User: The target is a cadherin domain of human Cadherin-17: SQHVFQAKVSEDVAIGTKVGNVTAKDPEGLDISYSLRGDTRGWLKIDHVTGEIFSVAPLDREAGSPYRVQVVATEVGGSSLSSVSEFHLILMDVNDNPPRL
The starting design is an antibody Fv: VH: QVQLVQSGAEVKKPGASVKVSCKAFGYTFTDYDMHWVRQAPGQGLEWVGWINAEYGNTNYAQKFQGRVTMTRDTSISTAYMELSRLRSDDTAVYYCARESKTASAFGIWGQGTMVTVSS VL: DIQMTQSPSSVSASVGDRVTIACRASESVLRFLNWYQQRPGKAPQLLIYARKYLESGVPSRFSGSGSGTDFTLTINSLQPEDFATYYCQQLDLFQGTFGGGTKLEIK

This is the structural model for those sequences.
């Protein structure tokens, strides 16, 4: 089972960049809808159909890295059963600034 | 009950701006992205863009880039759409619509705001 | 950008008829497709989401099907309240696209 998905991207990526992908399979072959849960900071949006995660605002490593949200995969059209995974986004420093203490 | 209530009809001259409001009731406003869709008289539906209600970041259809500004006030659960440099072909009913958490679909719509642009 | 083409642009039918409305997307990218009903003077209302799932409260005479680029909305046993315009729609993170609409007139 998958508890955590991770991805690394530069903090200066363009808005609209795919930063990750989470996929789930329903044992019975039902459609799956994906959503984000937790504090997205307005940074990320997930495609409900594909599970692809995109940046929708400028990212800032100093504001939080690793950045963590939950991805919820929900069965469509019936039971509404769901499973939850974590998605961790690690932001790389474009300017190679020294760490802040 | 979940409801979106929009501001009243507006009549504007070309070159002016209009700001339409959309007040949310019956749900946690900041949990859902808000979309705007317009419909010229006798025409189909045209997507304008969306705003993240919690953080205020936006994405606009290319046609409206540079003329539309979407904002919100979380303290009164209200989204706004402002359209500037109005032209006669901006005459339309403007709707707000809430995006579903689990589908890319609009399950909740405001009643619409007629904006008439005439000389 | 994805283009959505609806056909027919209008249809006239009698109460009790079966009506089928088509929607075609310009790209083969798999996206969930939605259907909306708009009665005259009213806001649109969601009927079908994700190609085939009925929104809560929608009568079972409505159904949706299709995949890829070709989708249909079917109304079985047409009722007088079904006089409306129907729109298909695809929404992704960076654009929303509606079909041009199909006006259903009751004879």
């Amino acid at each position: 089972s998958q508890h955590v998905f991770q991805a690394k991207v530069s903090e200066d990526v363009a808005i609209g960049t795919k930063v990750g992908n989470v996929t789930a399979k329903d044992p019975e072959g039902l459609d799956i809808s994906y959503s984000l849960r937790g504090d997205t900071r307005g940074w990320l949006k997930i495609d409900h159909v594909t599970g692809e995660i995109f940046s929708v605002a400028p990212l800032d490593r100093e504001a939080g890295s690793p950045y963590r949200v939950q991805v919820v995969a929900t069965e469509v059209g019936g039971s509404s059963l769901s499973s939850v995974s974590e998605f961790h986004l690690i932001l790389m420093d474009v300017n190679d600034n020294p760490p802040r203490l | 009950q979940v409801q979106l209530v929009q501001s009243g009809a507006e009549v504007k001259k070309p070159g002016a701006s209009v700001k339409v409001s959309c007040k949310a009731f019956g749900y946690t406003f900041t949990d859902y992205d808000m979309h705007w869709v317009r419909q010229a008289p006798g025409q189909g539906l045209e997507w304008v863009g969306w705003i993240n209600a919690e953080y205020g970041n936006t994405n606009y259809a290319q046609k409206f880039q540079g003329r539309v500004t979407m904002t919100r006030d979380t303290s009164i659960s209200t989204a706004y759409m402002e359209l500037s440099r109005l032209r006669s072909d901006d005459t339309a009913v403007y709707y707000c619509a809430r995006e579903s958490k689990t589908a890319s679909a609009f399950g909740i719509w405001g009643q619409g705001t007629m904006v008439t642009v005439s000389s | 950008d994805i283009q959505m083409t609806q056909s027919p642009s209008s249809v006239s039918a009698s109460v009790g008829d079966r009506v089928t409305i088509a929607c075609r997307a310009s790209e083969s990218v798999l996206r969930f497709l939605n259907w909306y009903q708009q009665r005259p003077g009213k806001a649109p209302q969601l009927l079908i989401y994700a190609r085939k799932y009925l929104e809560s409260g929608v009568p079972s005479r409505f159904s949706g099907s299709g995949s890829g680029t070709d989708f249909t909305l079917t109304i079985n046993s047409l009722q007088p309240e079904d006089f409306a315009t129907y729109y298909c729609q695809q929404l992704d993170l960076f654009q929303g696209t509606f079909g041009g609409g199909t006006k259903l007139e009751i004879k």
How does it sit on the target?

Model: All structures and binding effects here are predictions from computer-modelled interfaces, not measurements. Binder residues are marked HC or LC for heavy or light chain, with sequential numbering along each chain.

HC D33 and HC E99 form salt bridges with target K45, while HC W50 and LC L93 lie against it. HC Y55 and HC N57 meet the target loop around G42, and LC F94 rests on target G16, F54 and V56. LC R31 pairs with target D47, and LC R51 and LC Y53 engage target D31. This is the first template, the running best on which edits are made.

User: How does HC T102G stack up against the template?

Model: Far behind it in predicted binding. HC T102, in CDR-H3, makes a backbone hydrogen bond to target S33, and the glycine design cannot be placed reliably. Glycine could make that same bond, so added loop flexibility may be the cause.

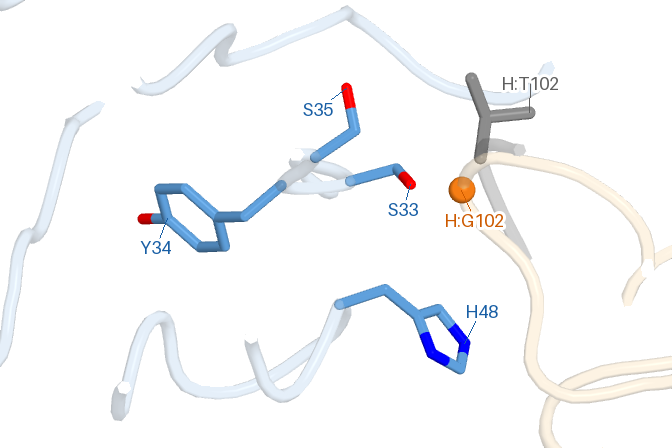
HC T102G near target S33 and H48, with the old side chain gray, the new residue orange and target residues blue. Throughout, dashed lines are the polar contacts of just the one model drawn; some don't hold up in repeat predictions, and the text doesn't count them.

User: Does HC H35Q/N57I reduce affinity?

Model: Yes, predicted affinity falls. HC H35 only grazes target K45, but HC N57 hydrogen-bonds to the backbone of target G42 and V56, which an isoleucine side chain cannot do. That is a plausible cause, though the new binding mode is uncertain and the edits are not separated.

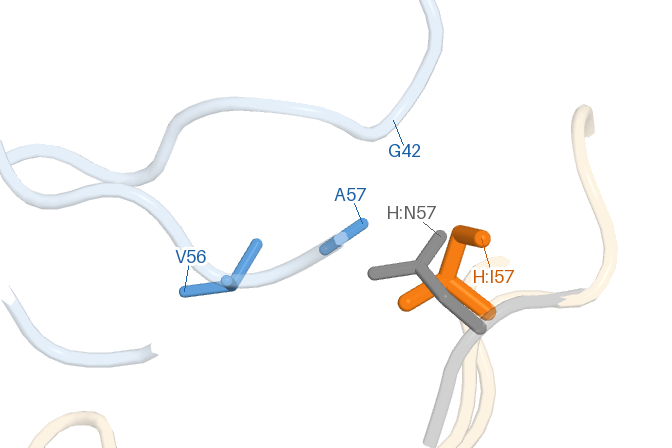
HC N57I beside target G42, V56 and A57.

User: Following LC L93V, how does the binder compare?

Model: It is predicted to bind better and becomes the template. This CDR-L3 residue keeps target K45 and F54 as neighbours and trades target I46 for D47. LC R31 also gains a salt bridge with target D31. The shorter hydrophobic side chain may let the light chain settle more comfortably.

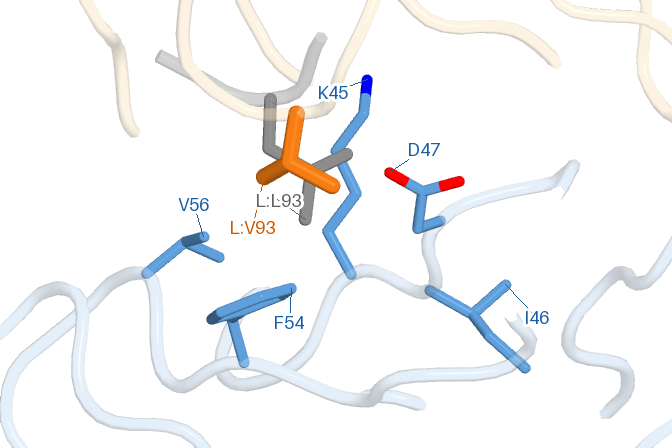
LC L93V among target K45, I46, D47 and F54.

User: Is LC F32W/Y53K an improvement or a regression?

Model: A large predicted regression. LC F32 touches target S33 and V49, whereas tryptophan keeps only V49. Lysine at LC 53 forms a salt bridge with target D31 but gives up the tyrosine's hydrogen bond and its contact with target V76 and G77. The new charge pair apparently cannot offset the combined losses.

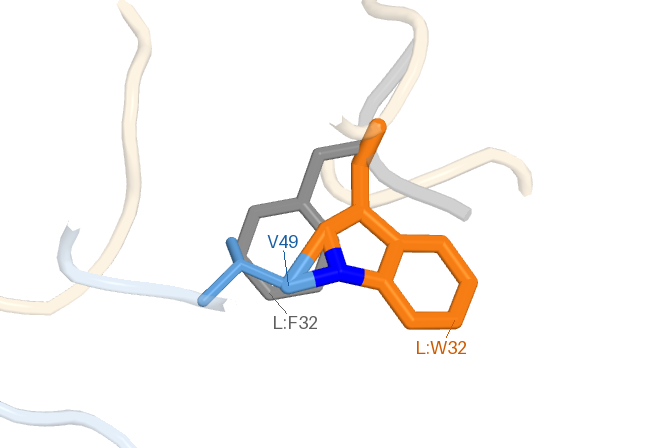
LC F32W at target V49, with the old binder laid onto the new pose.

User: Where does HC N57Y with LC F94I stand against the template?

Model: Far behind in computed binding. Tyrosine at HC 57 lies against target G42, A57 and P58 without the asparagine's bonds to the backbone, and isoleucine at LC 94 loses target F54. The binder shifts, breaking the HC E99 bond to target H48 and the salt bridges from LC R31 and LC R51 to target D31. Either edit could be responsible.

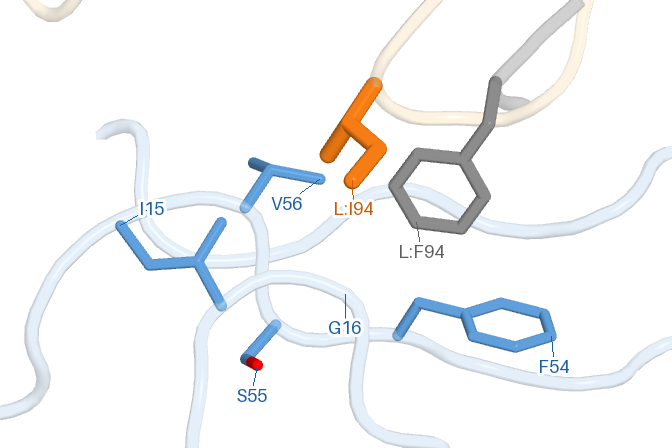
LC F94I near target G16, F54 and V56.

User: Does LC V93W lower affinity?

Model: Yes, it is expected to. Tryptophan touches target K45 and I46, losing valine's contacts with target D47 and F54. New polar contacts appear elsewhere, but the links from HC N57 to target V56, HC E99 to target H48 and LC R31 to target D31 break. The bulky ring seems to force a rearrangement.

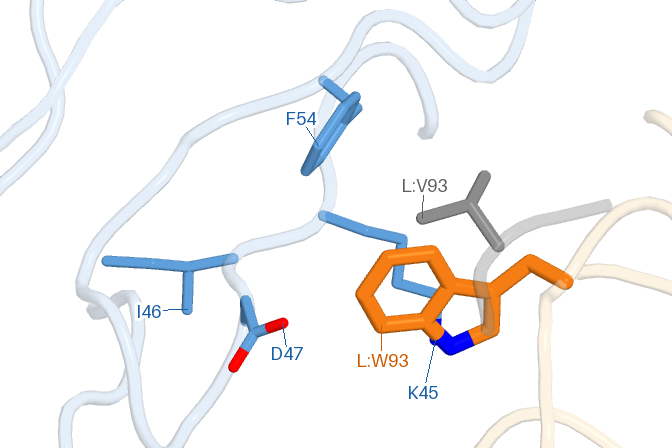
LC V93W near target K45, I46 and F54, with the old binder laid onto the new pose.

User: With HC T102S and LC V93Y, how does binding compare?

Model: It is predicted to be far worse. The template's contacts at these positions, with target S33 and with target K45, D47 and F54, cannot be followed because no dependable placement emerges. Tyrosine may crowd its site, as tryptophan appears to, but the serine could contribute too.

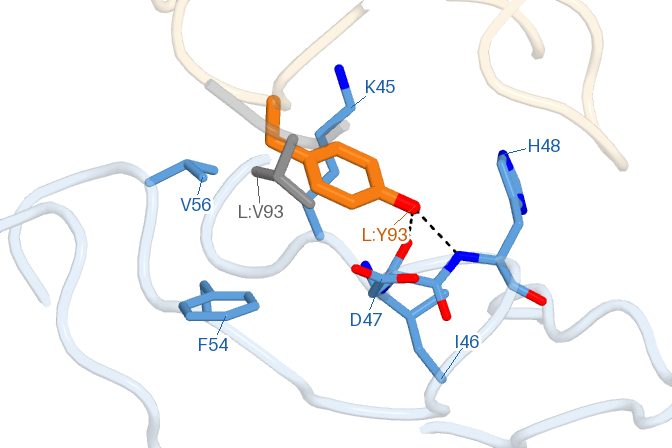
LC V93Y beside target K45, D47 and F54.

User: Is HC A103S with LC Y53D a step forward or back?

Model: A long step back in modelled binding. HC 103 only brushes target S33 and H48 either way. Aspartate at LC 53 removes the tyrosine's hydrogen bond and packing and sets a negative charge near target D31. That is the likelier cause, and a new contact between LC F32 and target D47 does not compensate.

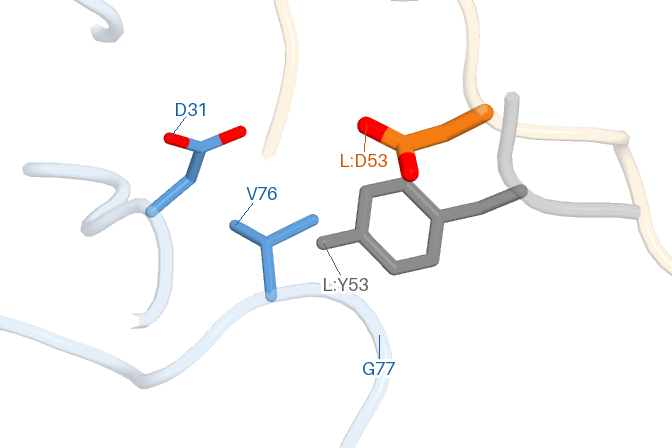
LC Y53D near target D31, V76 and G77.

User: How does HC A103L with LC R31W measure up?

Model: Roughly level in predicted binding, so the template stays. HC 103 remains peripheral. Tryptophan at LC 31 exchanges the salt bridge with target D31 for packing across target D31, I32, V49 and V76, while HC E99 loses its bond to target H48. Gains and losses may cancel.

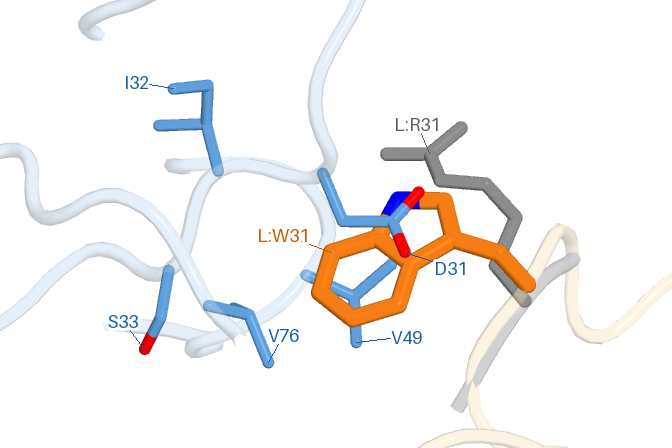
LC R31W among target D31, I32, V49 and V76.

User: Does HC S104D with LC Y53P reduce affinity?

Model: Yes, computed affinity decreases. HC S104 hardly reaches the target; aspartate hydrogen-bonds to target H48 but sits near the like-charged target D47. Proline at LC 53 keeps target V76 and G77 while losing D31. Both repulsion and the missing tyrosine bond could matter.

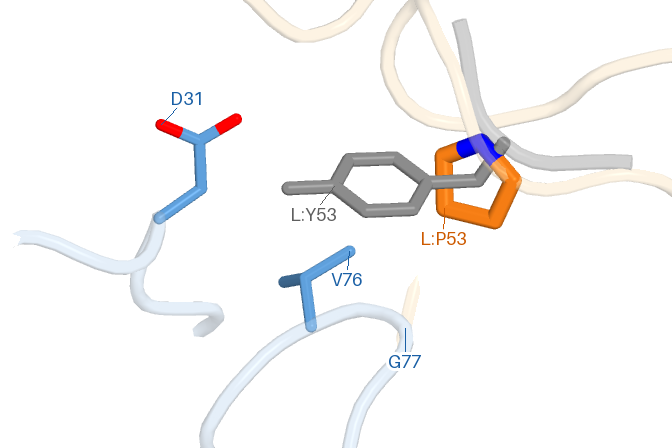
LC Y53P beside target D31, V76 and G77.

User: After LC Y49I, how does the binder compare?

Model: It is predicted to bind comparably, and the edit is not kept. This framework tyrosine leans on target V76, which isoleucine scarcely reaches, suggesting that the contact contributes little.

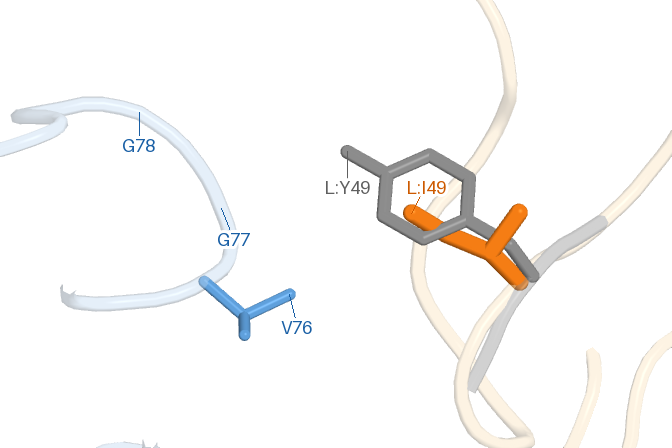
LC Y49I near target V76, G77 and G78.

User: Is HC K101R an improvement or a regression?

Model: Neither; predicted binding is on par, and the template stands. Both residues make a backbone hydrogen bond to target H48, and exchanging one long positive side chain for another leaves it intact.

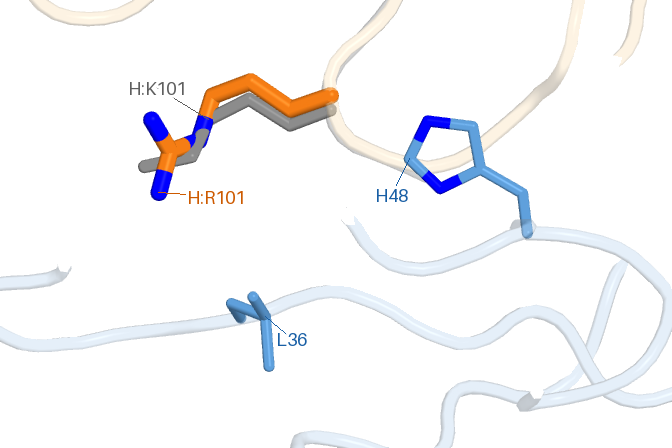
HC K101R near target L36 and H48.

User: How does HC D33Y stack up?

Model: Ahead in predicted binding, so it joins LC L93V in the template. This CDR-H1 position gives up a salt bridge with target K45 and lays a ring against that residue instead. Lysine has a long hydrocarbon stem that suits aromatic packing, and HC E99 already pairs with its charge, perhaps making a second acid dispensable.

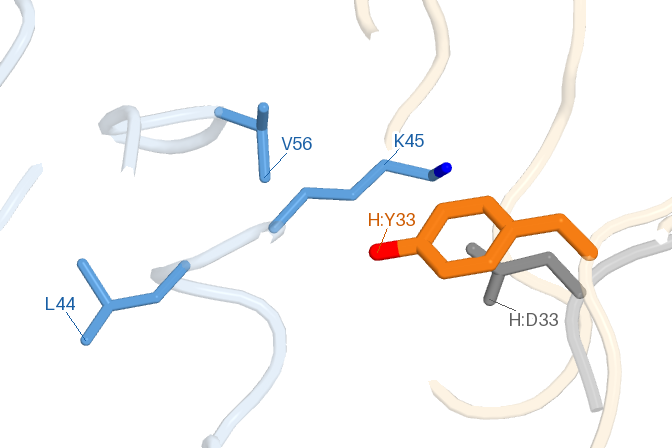
HC D33Y beside target L44, K45 and V56.

User: Does HC Y33N cost affinity?

Model: Yes, predicted affinity drops sharply. Where tyrosine rests against target K45, asparagine makes only glancing contact. It offers neither a broad ring nor aspartate's charge, which probably explains the drop.

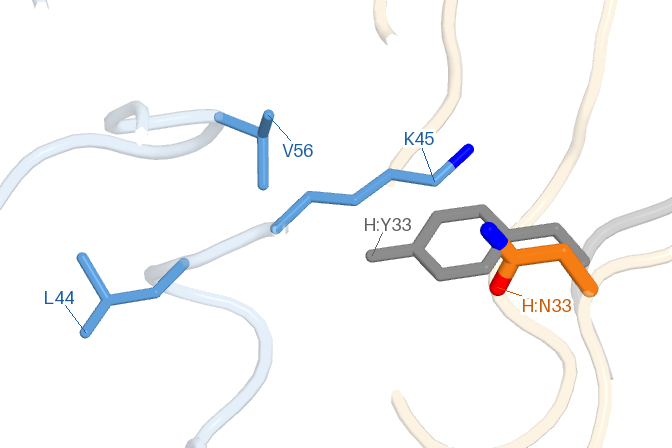
HC Y33N beside target L44, K45 and V56.

User: Following HC Y55L with LC R31M, how does the design fare?

Model: It is modelled to bind far worse. Leucine at HC 55 stays against target R41 and G42 but loses the hydrogen bond to target D39. Methionine at LC 31 still touches target V49, without the bond to its backbone or the salt bridge with target D31. Both edits strip polar contacts, and their shares are unknown.

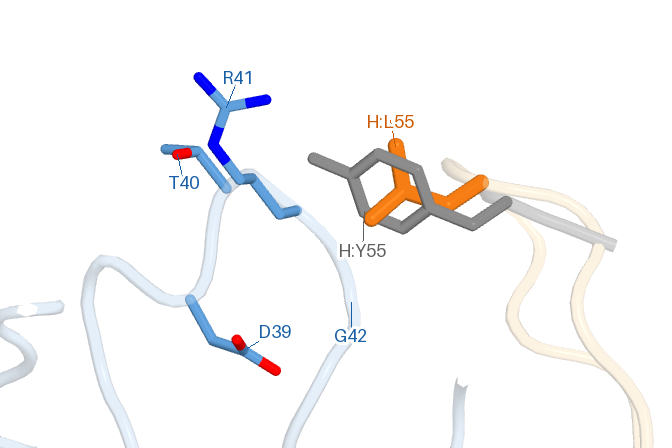
HC Y55L near target D39, R41 and G42.

User: Is LC V93Q a gain or a loss?

Model: A large predicted loss. Valine nestles against target K45, D47 and F54, while the glutamine design has no trustworthy binding mode. A longer, polar side chain presumably fits poorly beside the target's phenylalanine ring.

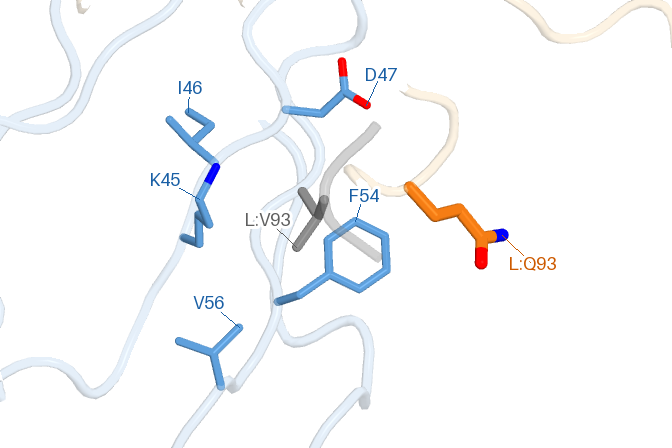
LC V93Q near target K45, D47 and F54, with the variant laid onto the earlier design's pose.

User: Where does LC F32R/D92N stand against the template?

Model: Ahead in computed binding, and both edits are carried forward. Arginine at LC 32 retains the phenylalanine's contact with target V49 and adds a salt bridge with target D47. LC 92 only skims D47 before and after, though removing its negative charge may ease repulsion. HC N57 also gains packing against target G42. The credit belongs to the pair.

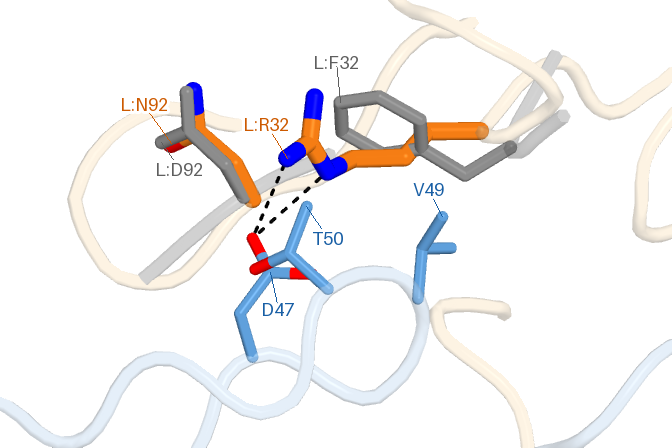
LC F32R/D92N near target D47, V49 and T50.

User: Does HC A103H reduce affinity?

Model: No, predicted affinity seems steady, and the template is unchanged. Histidine, like alanine, has only marginal contact with target S33 and H48, so its extra size appears to add little.

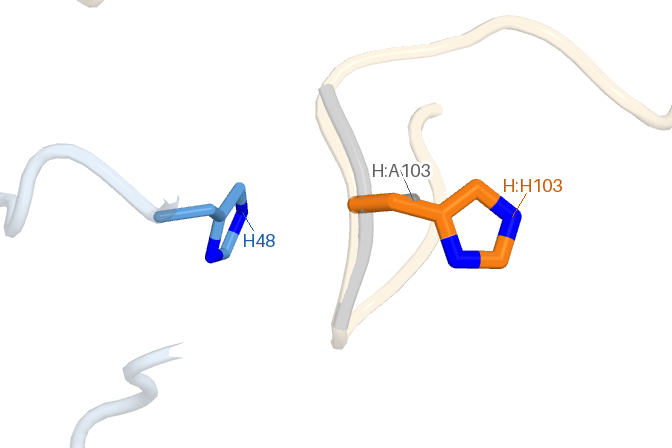
HC A103H beside target H48.

User: Which design is best overall?

Model: The one with HC D33Y and LC F32R/D92N/L93V. It is predicted to bind far better than the start, with a confidently modelled interface.
Its sequence is: VH: QVQLVQSGAEVKKPGASVKVSCKAFGYTFTDYYMHWVRQAPGQGLEWVGWINAEYGNTNYAQKFQGRVTMTRDTSISTAYMELSRLRSDDTAVYYCARESKTASAFGIWGQGTMVTVSS VL: DIQMTQSPSSVSASVGDRVTIACRASESVLRRLNWYQQRPGKAPQLLIYARKYLESGVPSRFSGSGSGTDFTLTINSLQPEDFATYYCQQLNVFQGTFGGGTKLEIK

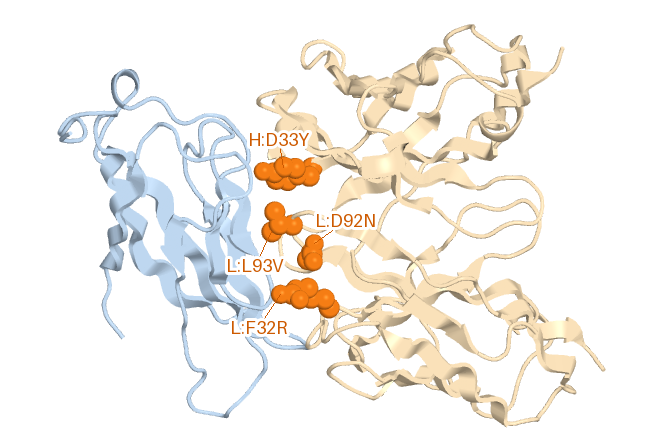
The whole final complex, with the target pale blue, the binder pale orange and side chains that differ from the start as orange spheres.

User: What does this target want from a binder?

Model: The predictions favor surrounding target K45 with aromatic rings, HC Y33 and HC W50, while HC E99 answers its charge. Beside target F54 they favor a compact hydrophobic valine at LC 93, next to the ring of LC F94. The acidic target residues D31 and D47 suit positive partners, here LC R31, R32 and R51.

They also favor keeping HC T102 and the hydrogen-bonding side chains of LC Y53, HC Y55 and HC N57, although the evidence for those three, as for LC F94, comes from paired edits. LC 49, HC 101 and HC 103 appear more tolerant.

The choices to avoid, on these predictions, are glycine at HC 102, asparagine at HC 33, bulky or polar residues at LC 93, and probably negative charges close to target D31 or D47.